# Nanobody substitutions against a DUF2249 protein

The target is a bacterial DUF2249 domain-containing protein.

Target sequence: MNIEDRIILDVRNIIPRERHPKIFNTFDGLRAGEMMVLINDHDPKPLKYQLEAERPGQMEWKYIEQGPDIWKVEIVKK

Starting nanobody, numbered sequentially along the chain: DVQLQASGGGSVQAGGSLRLSCVASQNISSFNFVGWYRQVPGSQRERVALILDGITNYAGSVEGRFTISRDNAKNSIYLQMNNLKPEDSAVYYCRAYNSDDYWGQGTQVTVSS

Backbone model:
Amino acid sequence: MNIEDRIILDVRNIIPRERHPKIFNTFDGLRAGEMMVLINDHDPKPLKYQLEAERPGQMEWKYIEQGPDIWKVEIVKK
Amino acid sequence: DVQLQASGGGSVQAGGSLRLSCVASQNISSFNFVGWYRQVPGSQRERVALILDGITNYAGSVEGRFTISRDNAKNSIYLQMNNLKPEDSAVYYCRAYNSDDYWGQGTQVTVSS
């Protein structure tokens, strides 16, 4: 992975109900091999399950930072 | 359905500036995902700059030197490139994405030392 290819999406200032649609829009626009870094104020584990269910086989998920205040996840488009 | 026309490329000395333009054939103001990519021969196309829902992202190699913007009234996406370096030489492609993926034809940027 090349840091210059990462799209940073910080959702901490976004209303919780709007976070998943925005994250899905970002993920769907990624090209194969591209990745995004999600920055959240909570564990985004529910998003992981939703992505696995709605985009099966399309993503890899790696925690970069696991709280307590800042959560960062690298999400790769396969 | 949507056609993107990129322009503004050219030859410039290192340290110079260029402004790229991308005009869409239809209104793209509702597209949440617009950006610029570049490609040098023998490499894959790489992200340069992106606007996603009003939030900008830049490749590390161009941050502080390049600025992406859009003008919805003119149906256009821009890339202001300052302090250009020879390694910025590439074909630059604009992109607009909204469930469908649209690309411009590219515009060549050549920076000589």

All structures and effects described here come from computational predictions of the binding interface, not from measurements.

## Step 1

Problem: The starting binder is the first reference. Is its CDR2 variant N57L predicted to bind more strongly?

Solution: No, it is predicted to be weaker. Neither design docks reliably, so contacts cannot explain the difference.

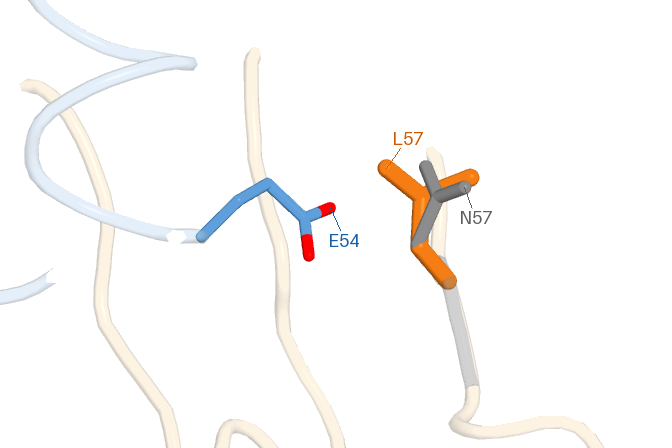
N57L near target E54, with the old binder overlaid on the new pose (old side chain gray, new orange, target residues blue). These views use one predicted model apiece and draw its polar contacts as dashes; the text goes by what most predictions agree on, which may be fewer bonds.

## Step 2

Problem: In what direction, if any, would N57V move predicted binding?

Solution: Downward. This smaller, branched hydrophobic residue also leaves the binder's placement uncertain.

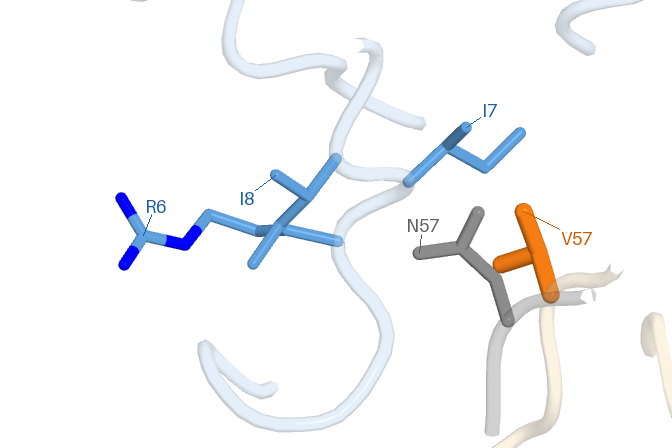
N57V with target R6, I7 and I8.

## Step 3

Problem: Assess whether N32K in CDR1, together with D53R in CDR2, damages predicted binding.

Solution: It does; modelled binding suffers. The pair adds positive charge without yielding a dependable pose, and neither substitution can be blamed individually.

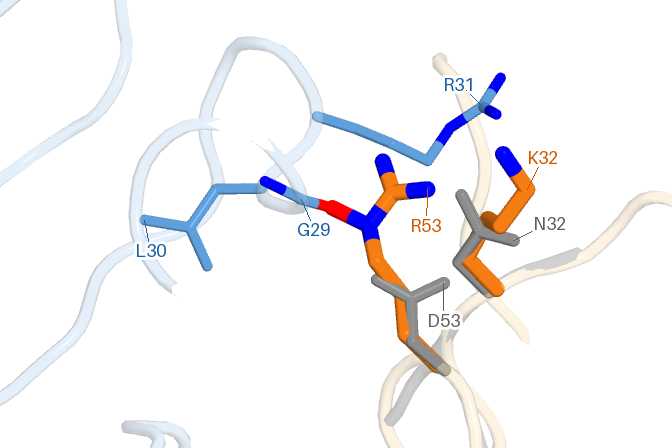
N32K and D53R near target G29, L30 and R31, with the old binder overlaid on the new pose.

## Step 4

Problem: Does the CDR3 variant Y97N lose predicted affinity?

Solution: Yes, predicted affinity is lost. An aromatic ring gives way to a small amide, but there is no trustworthy interface to interpret.

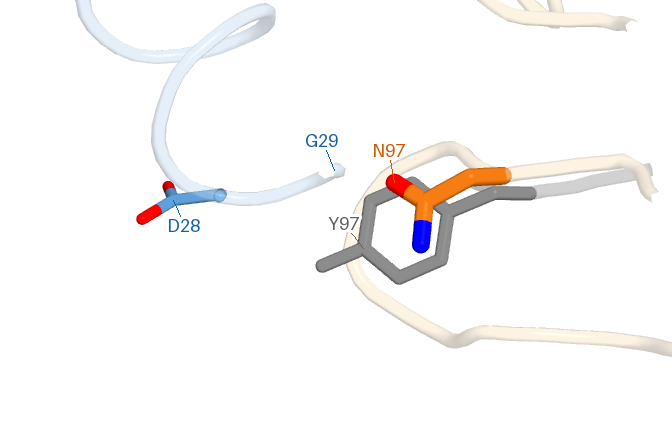
Y97N with target D28 and G29.

## Step 5

Problem: Your budget covers only variants predicted to improve binding. Does L52G in CDR2 qualify?

Solution: It doesn't; predicted binding is about flat. With docking uncertain before and after, this says little about the side chain's value.

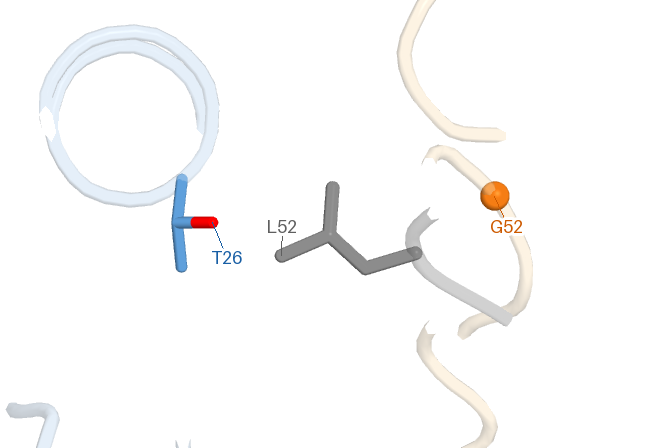
L52G with target T26.

## Step 6

Problem: Is the variant combining N32Q with L50V in CDR2 a stronger predicted binder?

Solution: No, it is expected to bind about as well. Both substitutions are conservative, and the pose remains unresolved. The starting binder is still the reference.

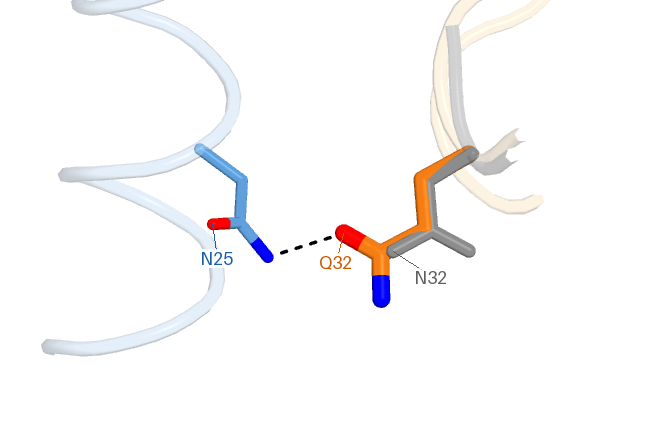
N32Q with target N25.

## Step 7

Problem: Which way, if any, would D53L move predicted binding?

Solution: Upward. A credible pose appears, with binder L53 resting against target L9, I14 and K22. Two hydrophobic side chains and a lysine's hydrocarbon stem plausibly suit leucine better than aspartate, which is costly to shield from water. This variant becomes the reference.

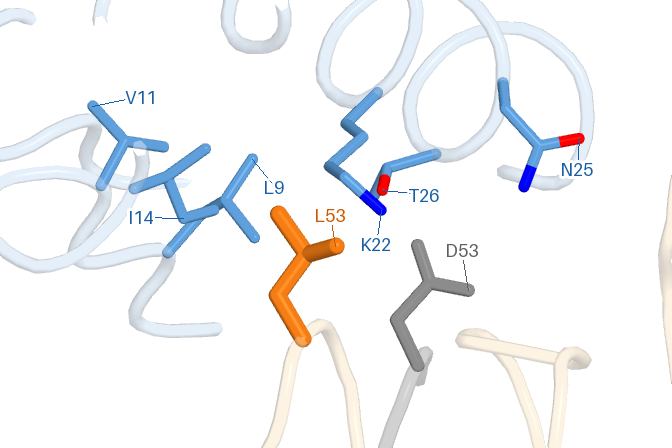
D53L with target L9, I14, K22 and neighbors.

## Step 8

Problem: Assess whether N57F damages predicted binding.

Solution: It does; modelled binding suffers badly. Binder N57 lies against target strand residues I7 and I8 and hydrogen-bonds to the I8 backbone. Phenylalanine cannot make that bond, which may be why this reference loses its defined pose.

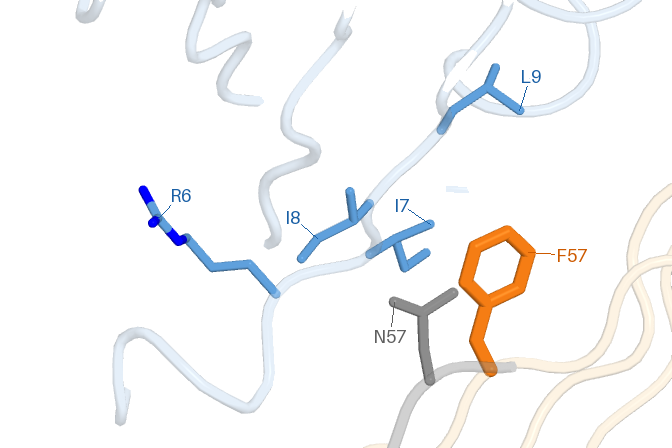
N57F with target R6, I7, I8 and L9.

## Step 9

Problem: Does the L52I variant lose predicted affinity?

Solution: No, it gains predicted affinity. Binder L52 contacts target I7 and T26, while isoleucine leans mainly on T26. In the framework, binder Y37 gains contact with target R31, and binder R45 loses its backbone hydrogen bond to that residue. The altered branching may seat the binder better, though these trades do not clearly explain the gain. L52I joins the reference.

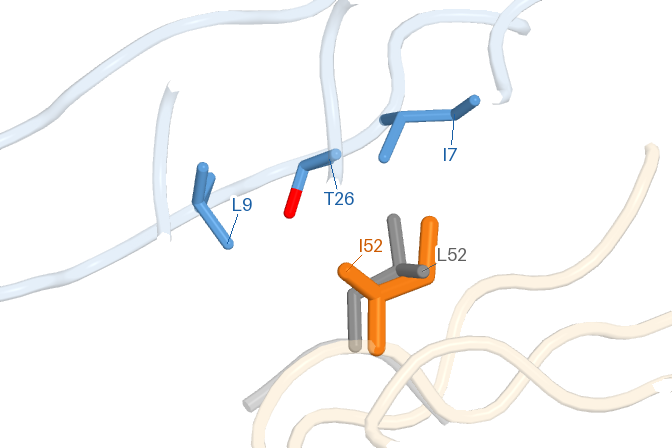
L52I with target I7, L9 and T26.

## Step 10

Problem: You can fund only predicted improvements. Does N32G qualify?

Solution: It doesn't; predicted binding drops sharply, and docking becomes unreliable. Binder N32 only grazes target K22, so lost contact explains little. Glycine may instead make CDR1 too flexible.

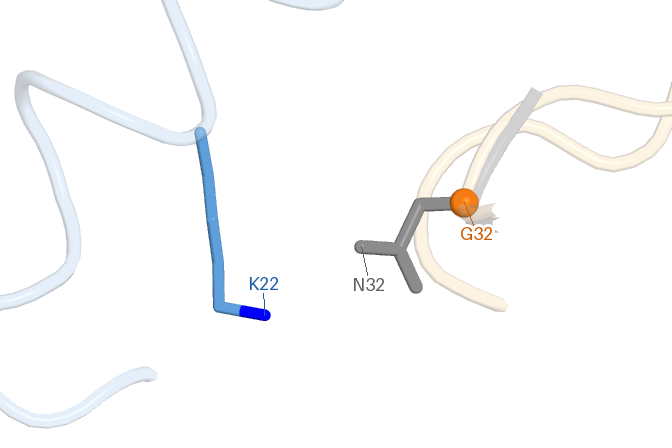
N32G near target K22, with the variant overlaid on the reference pose.

## Step 11

Problem: Is the N57Q variant predicted to bind more strongly?

Solution: No, it is a weaker predicted binder. Glutamine keeps the hydrogen bond to the target I8 backbone, but its packing shifts from I7 to I8. Binder I55 also loses target D10, and binder Y97 loses target N25. The longer side chain may nudge the binder out of position.

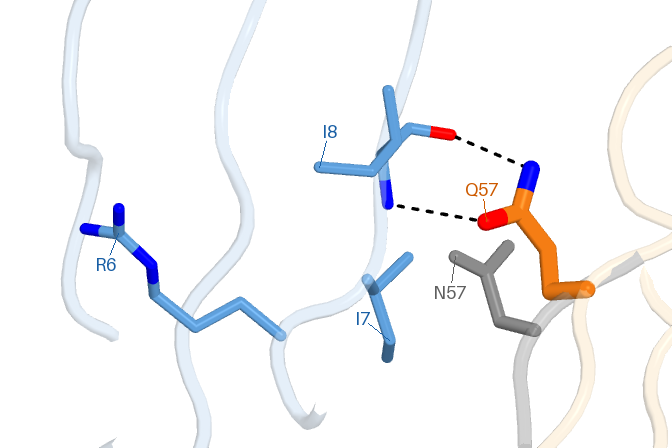
N57Q with target R6, I7 and I8.

## Step 12

Problem: In what direction, if any, would Y97F shift predicted binding?

Solution: Upward. Both rings lie against target helix residues N25, D28 and G29, so the contacts alone do not explain the gain. Tyrosine's hydroxyl may be a polar group without a useful partner here. Y97F is carried forward.

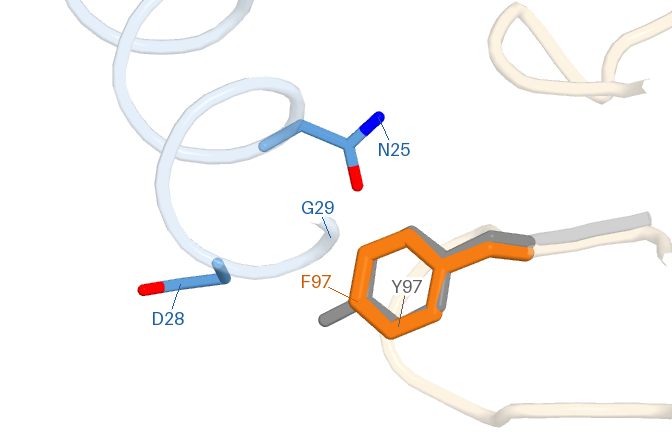
Y97F with target N25, D28 and G29.

## Step 13

Problem: Assess whether S99G in CDR3 harms predicted binding.

Solution: It doesn't; modelled binding is essentially stable. Serine and glycine both only brush target N25, suggesting a peripheral position. The reference keeps S99.

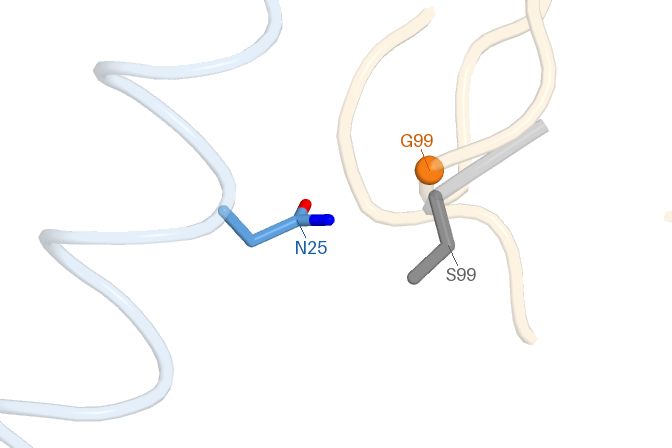
S99G with target N25.

## Step 14

Problem: Does the F97H variant lose predicted affinity?

Solution: Yes, it is expected to lose affinity. Histidine hydrogen-bonds to the backbone of target N25 and G29, but of phenylalanine's packing against N25, D28 and G29, it retains only G29. The new bonds apparently cannot replace broad nonpolar coverage.

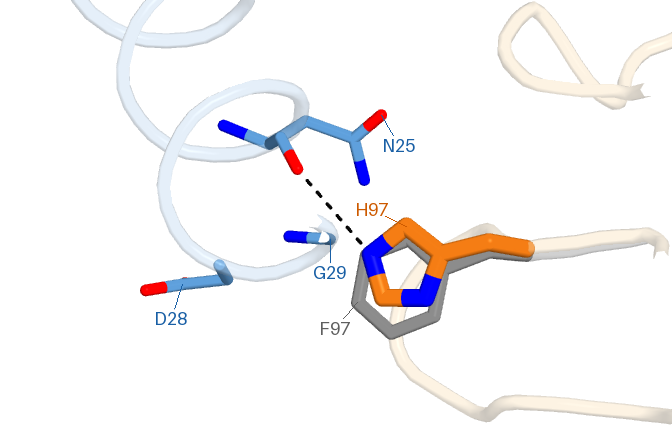
F97H with target N25, D28 and G29.

## Step 15

Problem: Only variants with better predicted binding fit your budget. Does F97N qualify?

Solution: It doesn't; predicted binding falls steeply. The ring covering target N25, D28 and G29 is gone, and so is any reliable pose. Together with the tyrosine and histidine results, this suggests that binder position 97 needs a large, nonpolar face.

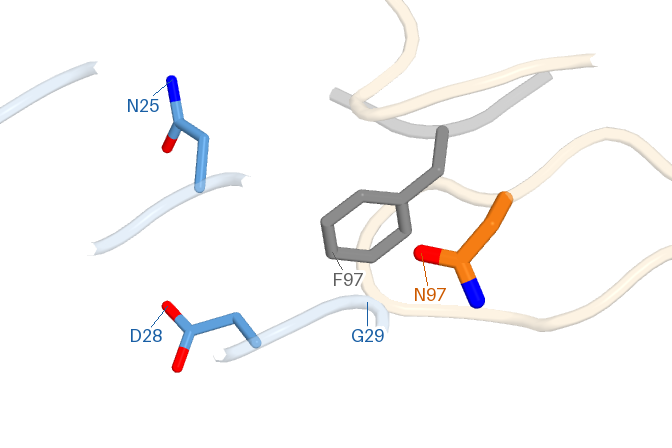
F97N with target N25, D28 and G29.

## Step 16

Problem: Is the variant combining N57F with A59R, both in CDR2, a stronger predicted binder?

Solution: Yes, it is predicted to be stronger. Binder F57 gives up the hydrogen bond to the target I8 backbone and lies against I7 and L9. Where binder A59 scarcely reaches target E4 and D5, arginine forms salt bridges with both and rests against E4.

The surrounding interface shifts too. Binder N32 gains a hydrogen bond to target N25, which binder I52 now also touches. Binder F33 loses target T26, binder R47 loses target D5, and binder E46 comes close to the like-charged D5.

The salt bridges may hold a pose that accommodates the ring. However, A59R is not tested alone and the reference has changed since step 8, so neither substitution earns sole credit. Both enter the reference.

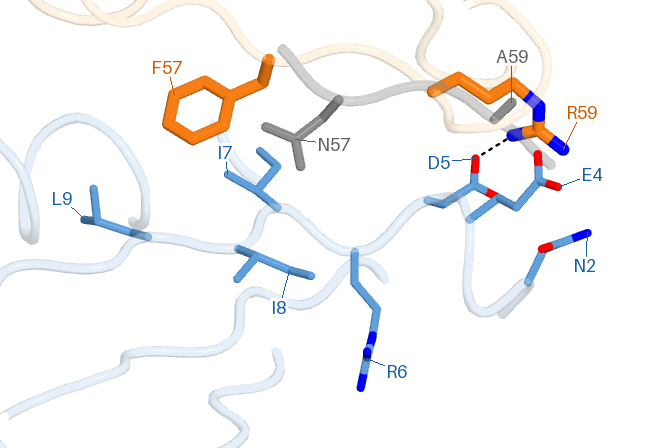
N57F and A59R with target E4, D5, I7, I8, L9 and neighbors.

## Step 17

Problem: Which way, if any, would I55L in CDR2 move predicted binding?

Solution: Upward. Both isomers rest against target K22. Leucine may fit the lysine's stem better, although the contacts do not show why. I55L is kept.

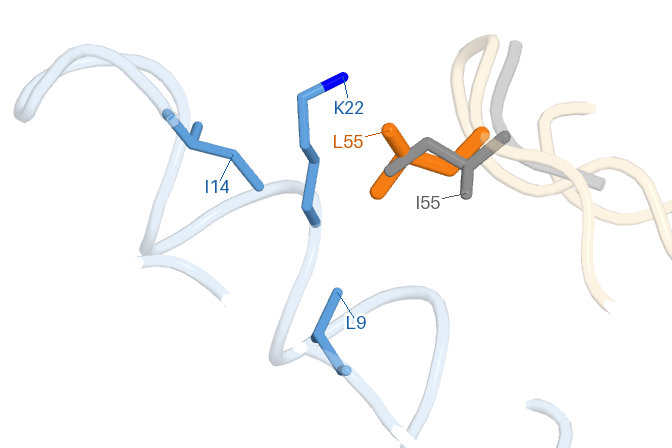
I55L with target L9, I14 and K22.

## Step 18

Problem: Assess whether I52R damages predicted binding.

Solution: It does; modelled binding suffers severely. Binder I52 nestles against target N25 and T26, whereas the arginine variant has no dependable pose. A long, charged side chain probably fits poorly here, near the positive target K22. The reference keeps I52.

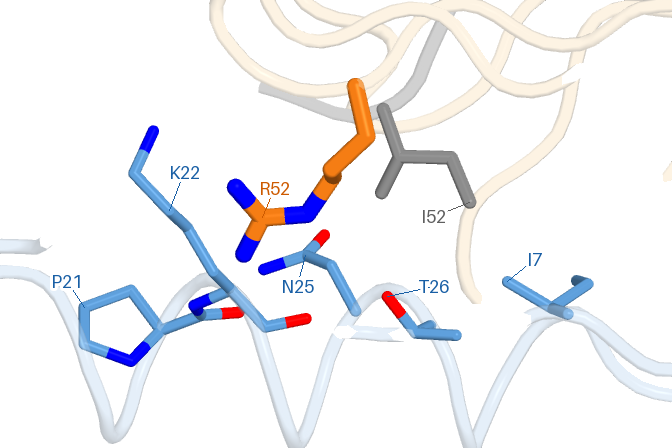
I52R near target I7, P21, K22, N25 and T26, with the variant overlaid on the reference pose.

## What the target wants from a binder

The best design is the reference from step 17, carrying L52I, D53L, I55L, N57F, A59R and Y97F. It has a confidently modelled interface and is predicted to bind far better than the starting nanobody.

Final sequence: DVQLQASGGGSVQAGGSLRLSCVASQNISSFNFVGWYRQVPGSQRERVALIILGLTFYRGSVEGRFTISRDNAKNSIYLQMNNLKPEDSAVYYCRAFNSDDYWGQGTQVTVSS

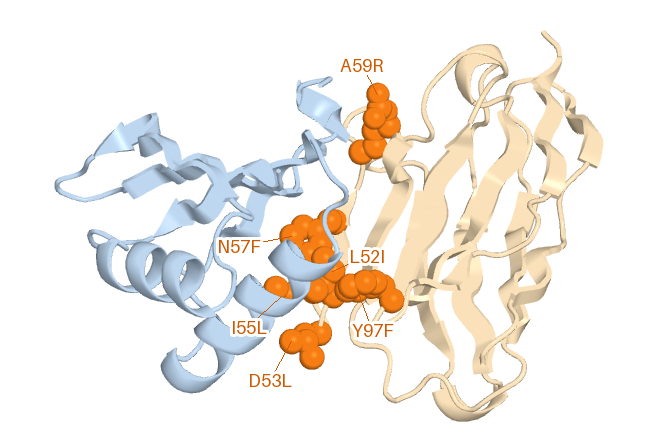
The final complex, with the target pale blue, the binder pale orange and the side chains that differ from the start as orange spheres.

The predictions favor a hydrophobic CDR2 against the target's helix and neighboring strand. In the final model, binder I52 meets target N25 and T26, binder L53 meets target P21, K22 and N25, and binder L55 meets target K22. Branched aliphatic side chains suit all three positions. Binder F57 covers target I7 to L9 while binder R59 pairs with the acidic target E4 and D5, a combination supported only as a pair. Without R59, asparagine does better at 57 than any replacement tried.

At binder position 97, the predictions favor phenylalanine's nonpolar ring over target D28 and G29. At 32 they support keeping asparagine, which hydrogen-bonds to target N25. Binder framework residues Y37, R45 and W103 contact target R31, though their importance is untested.

The predictions argue against aspartate at binder position 53, arginine at 52, glycine at 32, and smaller polar residues at 97. They favor close nonpolar packing at the center of the interface, with complementary charge at its acidic edge.